# A minibinder on the helical face of a bacterial hemerythrin-like protein

The binder covered a largely helical surface of a bacterial hemerythrin-like domain-containing protein, where many acidic side chains lay beside a patch of leucines and valine.

Target sequence: MATKAPKRTKDDLKRAKQNALDLLKEDHQKVQKMFTAFSRLKEKGDPIDKENLVEETCLELLVHADLEEQVFYPAVRKAIHDPELMNEAKVEHGETRELIAQIQEMEAADELYNAKVTVLGEYVVHHIREEEDAMFPRILQSRLDLDELGDRMLARKEALLAEREAQ

Starting minibinder, 88 residues: MRSPEDELVDEIVDSLKRMFFYLMIDRPGFTEEDREEAREMFRGFREEAYRFFRENAGRLSEDEMYEVSKRAYGLKRHDLKRRMRARR

The predicted pose of the binder on its target:
Amino acid sequence: MATKAPKRTKDDLKRAKQNALDLLKEDHQKVQKMFTAFSRLKEKGDPIDKENLVEETCLELLVHADLEEQVFYPAVRKAIHDPELMNEAKVEHGETRELIAQIQEMEAADELYNAKVTVLGEYVVHHIREEEDAMFPRILQSRLDLDELGDRMLARKEALLAEREAQ
Amino acid sequence: MRSPEDELVDEIVDSLKRMFFYLMIDRPGFTEEDREEAREMFRGFREEAYRFFRENAGRLSEDEMYEVSKRAYGLKRHDLKRRMRARR
Repeated sequence: MATKAPKRTKDDLKRAKQNALDLLKEDHQKVQKMFTAFSRLKEKGDPIDKENLVEETCLELLVHADLEEQVFYPAVRKAIHDPELMNEAKVEHGETRELIAQIQEMEAADELYNAKVTVLGEYVVHHIREEEDAMFPRILQSRLDLDELGDRMLARKEALLAEREAQ
Repeated sequence: MRSPEDELVDEIVDSLKRMFFYLMIDRPGFTEEDREEAREMFRGFREEAYRFFRENAGRLSEDEMYEVSKRAYGLKRHDLKRRMRARR
């Protein structure tokens, strides 16, 4: 589905102030809906529509992971002093990125395509639960300025897209 | 001054351009020839999108324009990926 109103950008639709955790939860909900939509397409959906949905989902995941790695996780490492938790999150990101790279090389007709996207969804759901259930409560008890962090995350998201377009 | 139709096509193409560049250009293992072919494919798609919407102005809703454009892009991306896989 394309954007809503033609006069406004997608970023304009997020006018309500959101802190860093609100932004991540919104991304988490969006991606989970995309995997639900995939489950409806995987057996009987048009192959090009299915590939488009999967590519859009991978884009959301890669942008989300880049923001976490470049802005969110460094700030959280300083705030909660739990290197084991943060290292585990990094390993999970690596597994997710590797599976995305495999899927990006494939087409809907490949025998393992549906299975790999399904497993990607399982990885993502697990990662989201670990973040929201284990990491976020620790962050809320810390002194981390979540509004300032959210502003930095939004700015970085726009910069990531501009850097890619310049290539 | 751009027409409202041209502005809508700009938005559609820009949305797809973000997906294209994030996924196709920034891939490990792509040679510069691969990247140039991908850029060439996207330029062709963009020219076709503008021509298509100008020829069909007023006949499609905004949602229909997005759906048609996304499918056309998907077909070109699919073909490009097959050619790149064949070279490996």

All structures and effects on binding were computed, and none was measured. Each step made one or more replacements in the template, the best design up to that point. Replacements always refer to the binder.

## The acidic ridge and its flanks

The first step was M19Y+E62L+K70M. Binder M19, in helix 1, had rested against target E55 and E56. In binder helix 3, E62 had touched target P6, while K70 had formed a salt bridge with target E56 and a backbone hydrogen bond to target N52. The variant ranked far worse and was discarded. It could not be placed reliably on the target, so the loss of the lysine's charge pairing was only one possible cause.

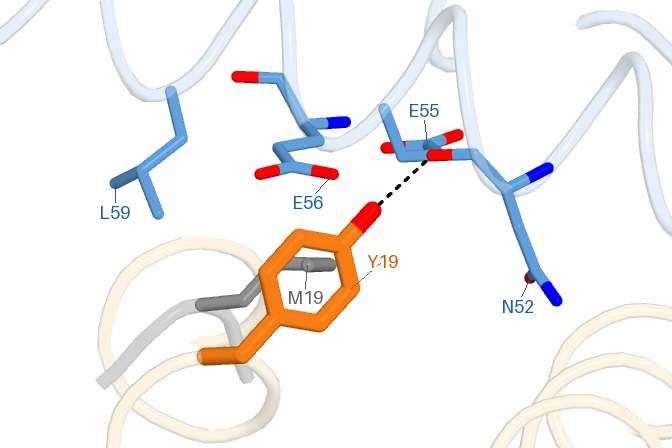
M19Y beside target N52, E55, E56 and L59, with the old side chain gray, the new one orange and target residues blue. Throughout, dashed lines are the polar contacts of just the one model drawn; the text follows the consensus of the predictions, so the two can differ.

H78R replaced a helix 3 histidine that lay against target I48 and hydrogen-bonded to target E51 and E107. It was predicted to boost binding and entered the template. Arginine kept the isoleucine contact and formed salt bridges with both glutamates. Its dependable positive charge probably suited these carboxylates better than a mostly neutral histidine did.

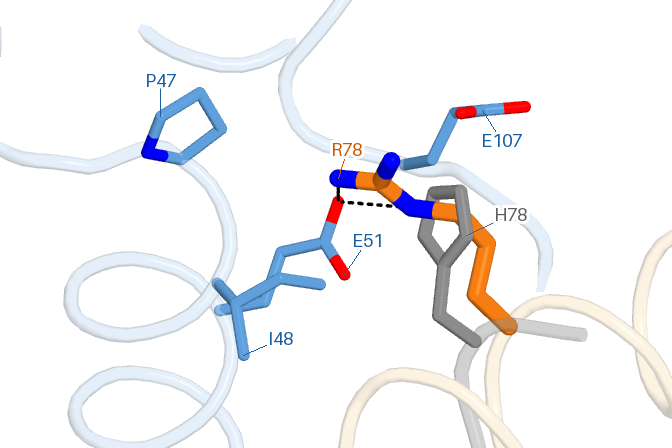
H78R among target P47, I48, E51 and E107.

## The leucine patch and the neighboring carboxylates

Y22I exchanged a helix 1 tyrosine that nestled among target L59, L62, V63, L161 and R164 and hydrogen-bonded to target D66. The variant underperformed in silico and was set aside. Isoleucine reached only target L59 and L62, suggesting that hydrophobicity could not make up for the ring's reach and hydroxyl group.

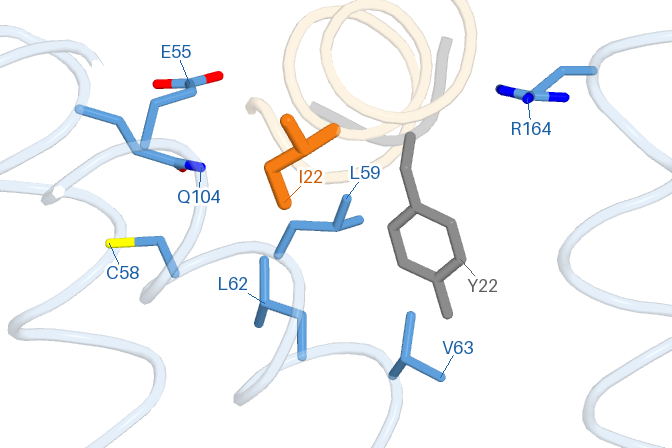
Y22I with target L59, L62, V63 and R164.

In helix 3, R77Q replaced an arginine that paired with target E51, hydrogen-bonded to target N52 and leaned on target E55. This was predicted to diminish binding greatly, and the arginine stayed. Glutamine merely grazed target E55, and binder R78 and R85 each lost a salt bridge. The long, charged side chain appeared to support a wider polar network.

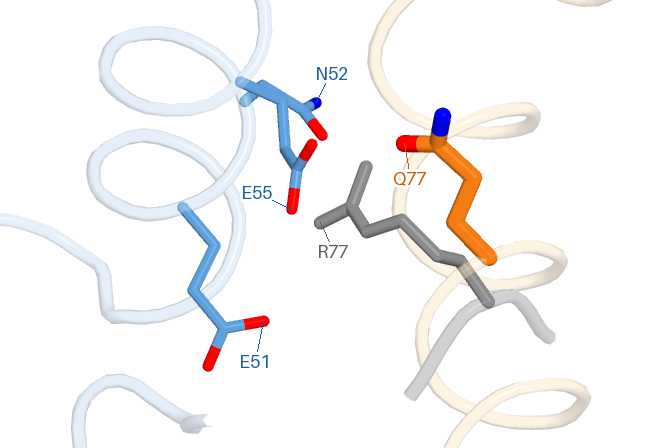
R77Q facing target E51, N52 and E55.

## Helix 1, the adjoining loop and the target's C-terminal end

M19R+D26N changed the methionine lying on target E55 and E56, along with a loop aspartate that formed a salt bridge with target R164. The pair ranked better and became the template. Binder R19 settled against target L59, while binder N26 scarcely met target R164. The contacts did not readily explain the gain, although both replacements made the binder more positive, which may have suited the acidic surface.

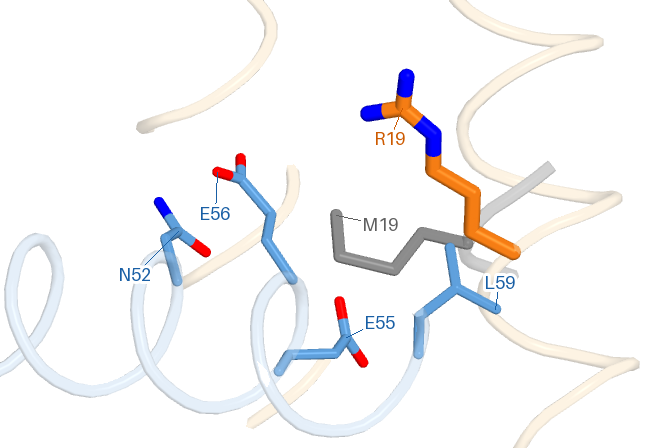
M19R near target N52, E55, E56 and L59.

R27K+R39E altered a loop arginine paired with target E105 and a helix 2 arginine hydrogen-bonded to the backbone of target Q167. The variant was predicted to bind worse and was dropped. Binder K27 preserved the salt bridge, but binder E39 found no lasting partner, and binder R18 lost its bridge to target E165. The charge reversal was a plausible cause, though it was not tested alone.

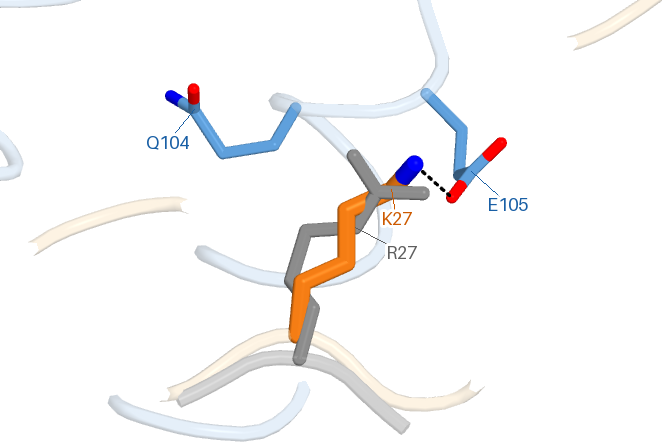
R27K next to target Q104 and E105.

R18Q+Y22W involved a helix 1 arginine, which touched target L161 and paired with target E165, and the tyrosine in the leucine patch. The combination was predicted to be deleterious, leaving the template unchanged. Glutamine held target E165 through a hydrogen bond, while tryptophan lay outside the patch, against target R164 and Q167. The larger ring may have fitted poorly, but the lost salt bridge could also have mattered.

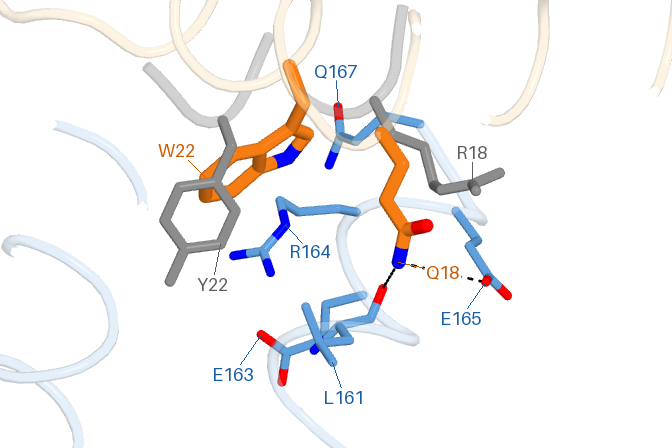
R18Q+Y22W with target L161, R164, E165 and Q167, the old binder superimposed on the new pose.

F21M replaced a helix 1 phenylalanine that only brushed target R164. The change was predicted to be roughly neutral and was not adopted. Methionine made glancing contact with target R164 and Q167, consistent with a peripheral position.

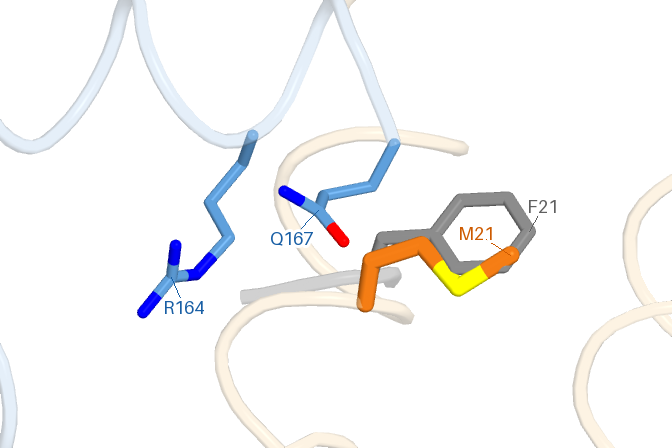
F21M beside target R164 and Q167.

## Helices 1 and 3 across the target face

Y22R+R77Y+R85T changed the tyrosine in the patch and two helix 3 arginines. Binder R77 had engaged target E51, N52 and E55, while binder R85 had paired with target E107 and D110 and hydrogen-bonded to the backbone of target E105. The variant underperformed severely in silico and was rejected. No dependable pose emerged, so blame could not be assigned, though earlier steps had shown binder positions 22 and 77 to be sensitive.

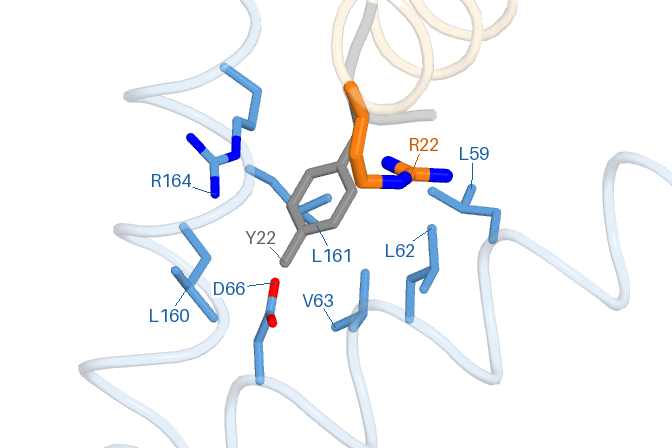
Y22R overlaid on the template's pose, among target L59, L62, V63, D66, L160, L161 and R164.

R19Y+R77I+R85E replaced the same two arginines and the one resting on target L59. Predicted binding was far worse, and the template stood. Again the complex was too uncertain for contacts to be read. Removing three positive charges and adding a negative one probably weakened attraction to the acidic face.

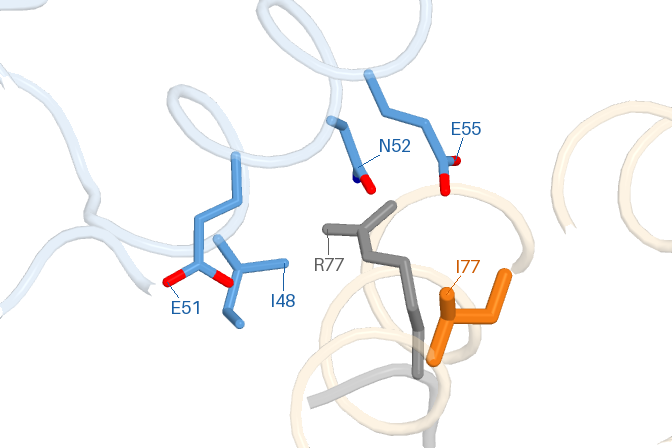
R77I overlaid on the template's pose, with target I48, E51, N52 and E55.

## The rim of the interface

D14N+R27Q+R85K changed a helix 1 aspartate close to the like-charged target E165, the loop arginine paired with target E105, and the arginine bridging target E107 and D110. The variant outperformed the template in silico and took its place. Binder N14 hydrogen-bonded to target E165, and binder Q27 to target E105 and the backbone of target A101. Binder K85 made no salt bridges and hardly reached target E105. Relief of repulsion and the new hydrogen bonds may have outweighed the lost charge pairs, but no replacement was isolated.

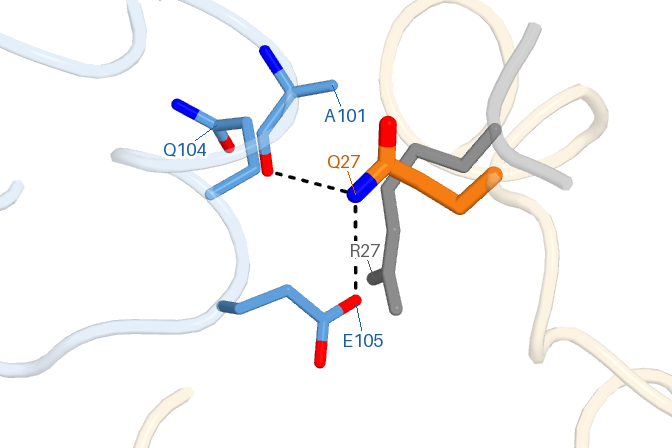
R27Q with target A101, Q104 and E105.

## In and around the leucine patch

F21M+Y22I combined two earlier replacements. Binder F21 now lay against target Q167, and binder Y22 spanned the patch to hydrogen-bond with target D66. The pair was predicted to be strongly deleterious and was discarded. Methionine had no stable contact, and isoleucine retained only target L59 and R164. Results for the single replacements pointed to loss of the tyrosine as the main cause.

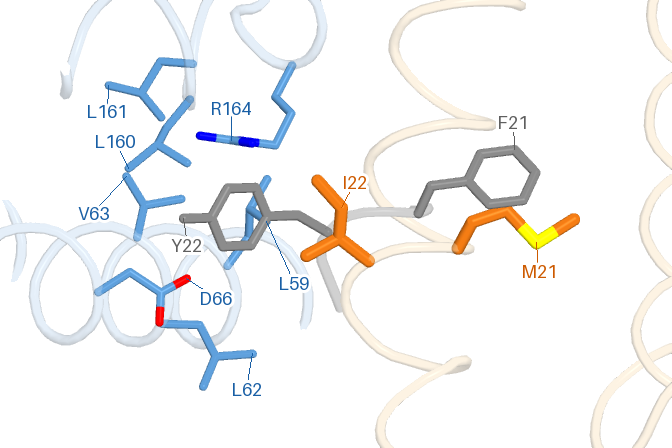
F21M+Y22I with target L59, L62, V63, D66, L160, L161 and R164.

L23M+Q27L+G74Q came next. Binder L23, in helix 1, had touched target E55, C58, L62 and Q104, and binder Q27 had hydrogen-bonded to target A101 and E105. Binder G74, in helix 3, had only skimmed target I48 and N52. The variant ranked far worse and was not kept. Methionine stayed at the patch, while leucine touched target A101 without the hydrogen bonds. The new glutamine engaged target E51 and N52, and binder R77 lost its bonds to both. It may have displaced that arginine, although the other replacements could have contributed.

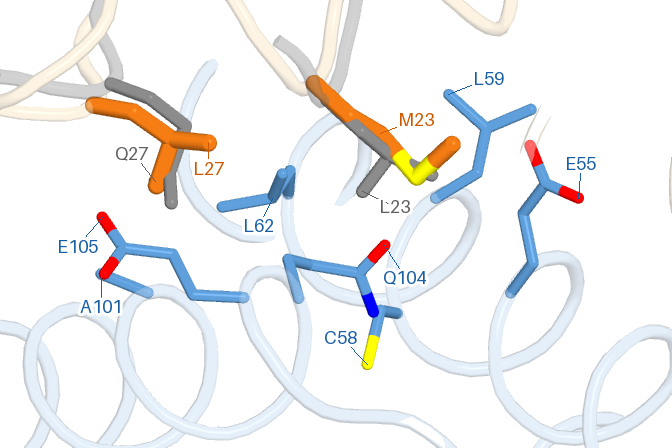
L23M+Q27L with target C58, L59, L62, A101, Q104 and E105.

F21M was then tried alone on this template, where the phenylalanine touched target Q167. It ranked about the same and was not carried forward. Methionine again only grazed target R164 and Q167, suggesting that the ring added little.

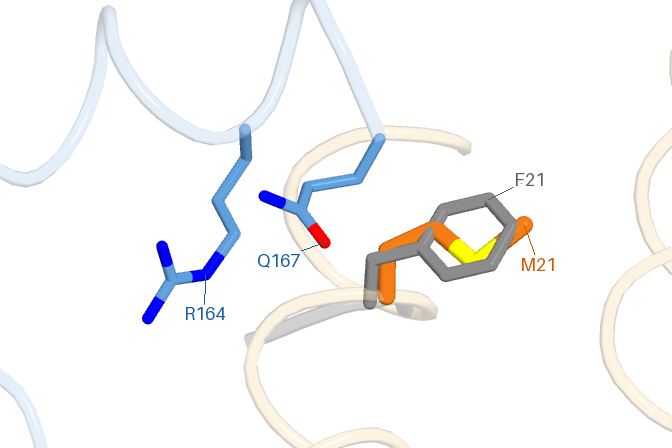
F21M near target R164 and Q167.

Y22I was also repeated alone, replacing the tyrosine that contacted target L59, L62, V63, D66, L160, L161 and R164. It was predicted to diminish binding sharply, so tyrosine remained. Isoleucine met only target L59 and R164, and binder L23 lost contact with target L62. The short, branched side chain probably left the site underfilled.

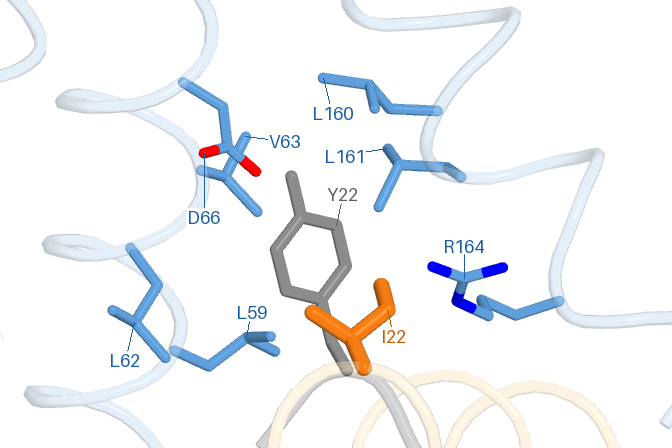
Y22I among target L59, L62, V63, D66, L160, L161 and R164.

## The interface as a whole

The best design carried D14N+M19R+D26N+R27Q+H78R+R85K. It ranked far better than the starting binder, and its interface was predicted with confidence.

Final sequence: MRSPEDELVDEIVNSLKRRFFYLMINQPGFTEEDREEAREMFRGFREEAYRFFRENAGRLSEDEMYEVSKRAYGLKRRDLKRRMKARR

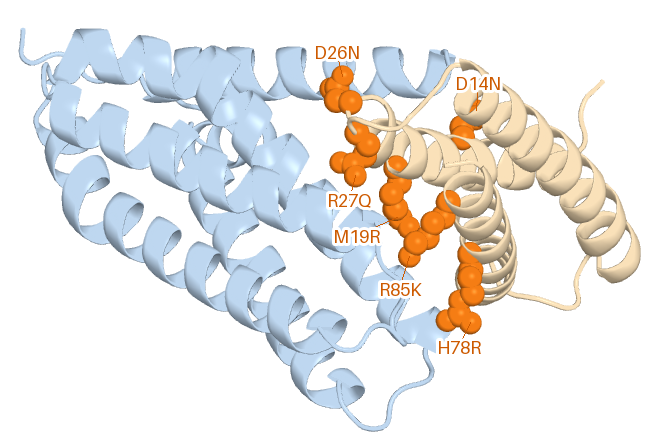
The final complex, with the target pale blue, the binder pale orange and side chains that differ from the start as orange spheres.

The predictions favored two anchors on the binder. Tyrosine at position 22 covered the leucine patch and offered a hydroxyl to target D66, with binder L23 packed alongside. Arginine at position 77 tied together target E51, N52 and E55, and arginine at 78 was preferred to histidine. Around these anchors, the better-ranked combinations placed arginine at binder position 19, which paired with target E56 in the final model, and neutral amides at 14, 26 and 27. Binder position 21 accepted phenylalanine or methionine.

The predictions disfavored every variant that replaced either anchor. Less certainly, because these changes came only in combinations, they argued against adding acidic residues toward this surface, giving up the charge of binder K70, or putting a larger side chain at binder G74, where it might crowd the arginine anchor.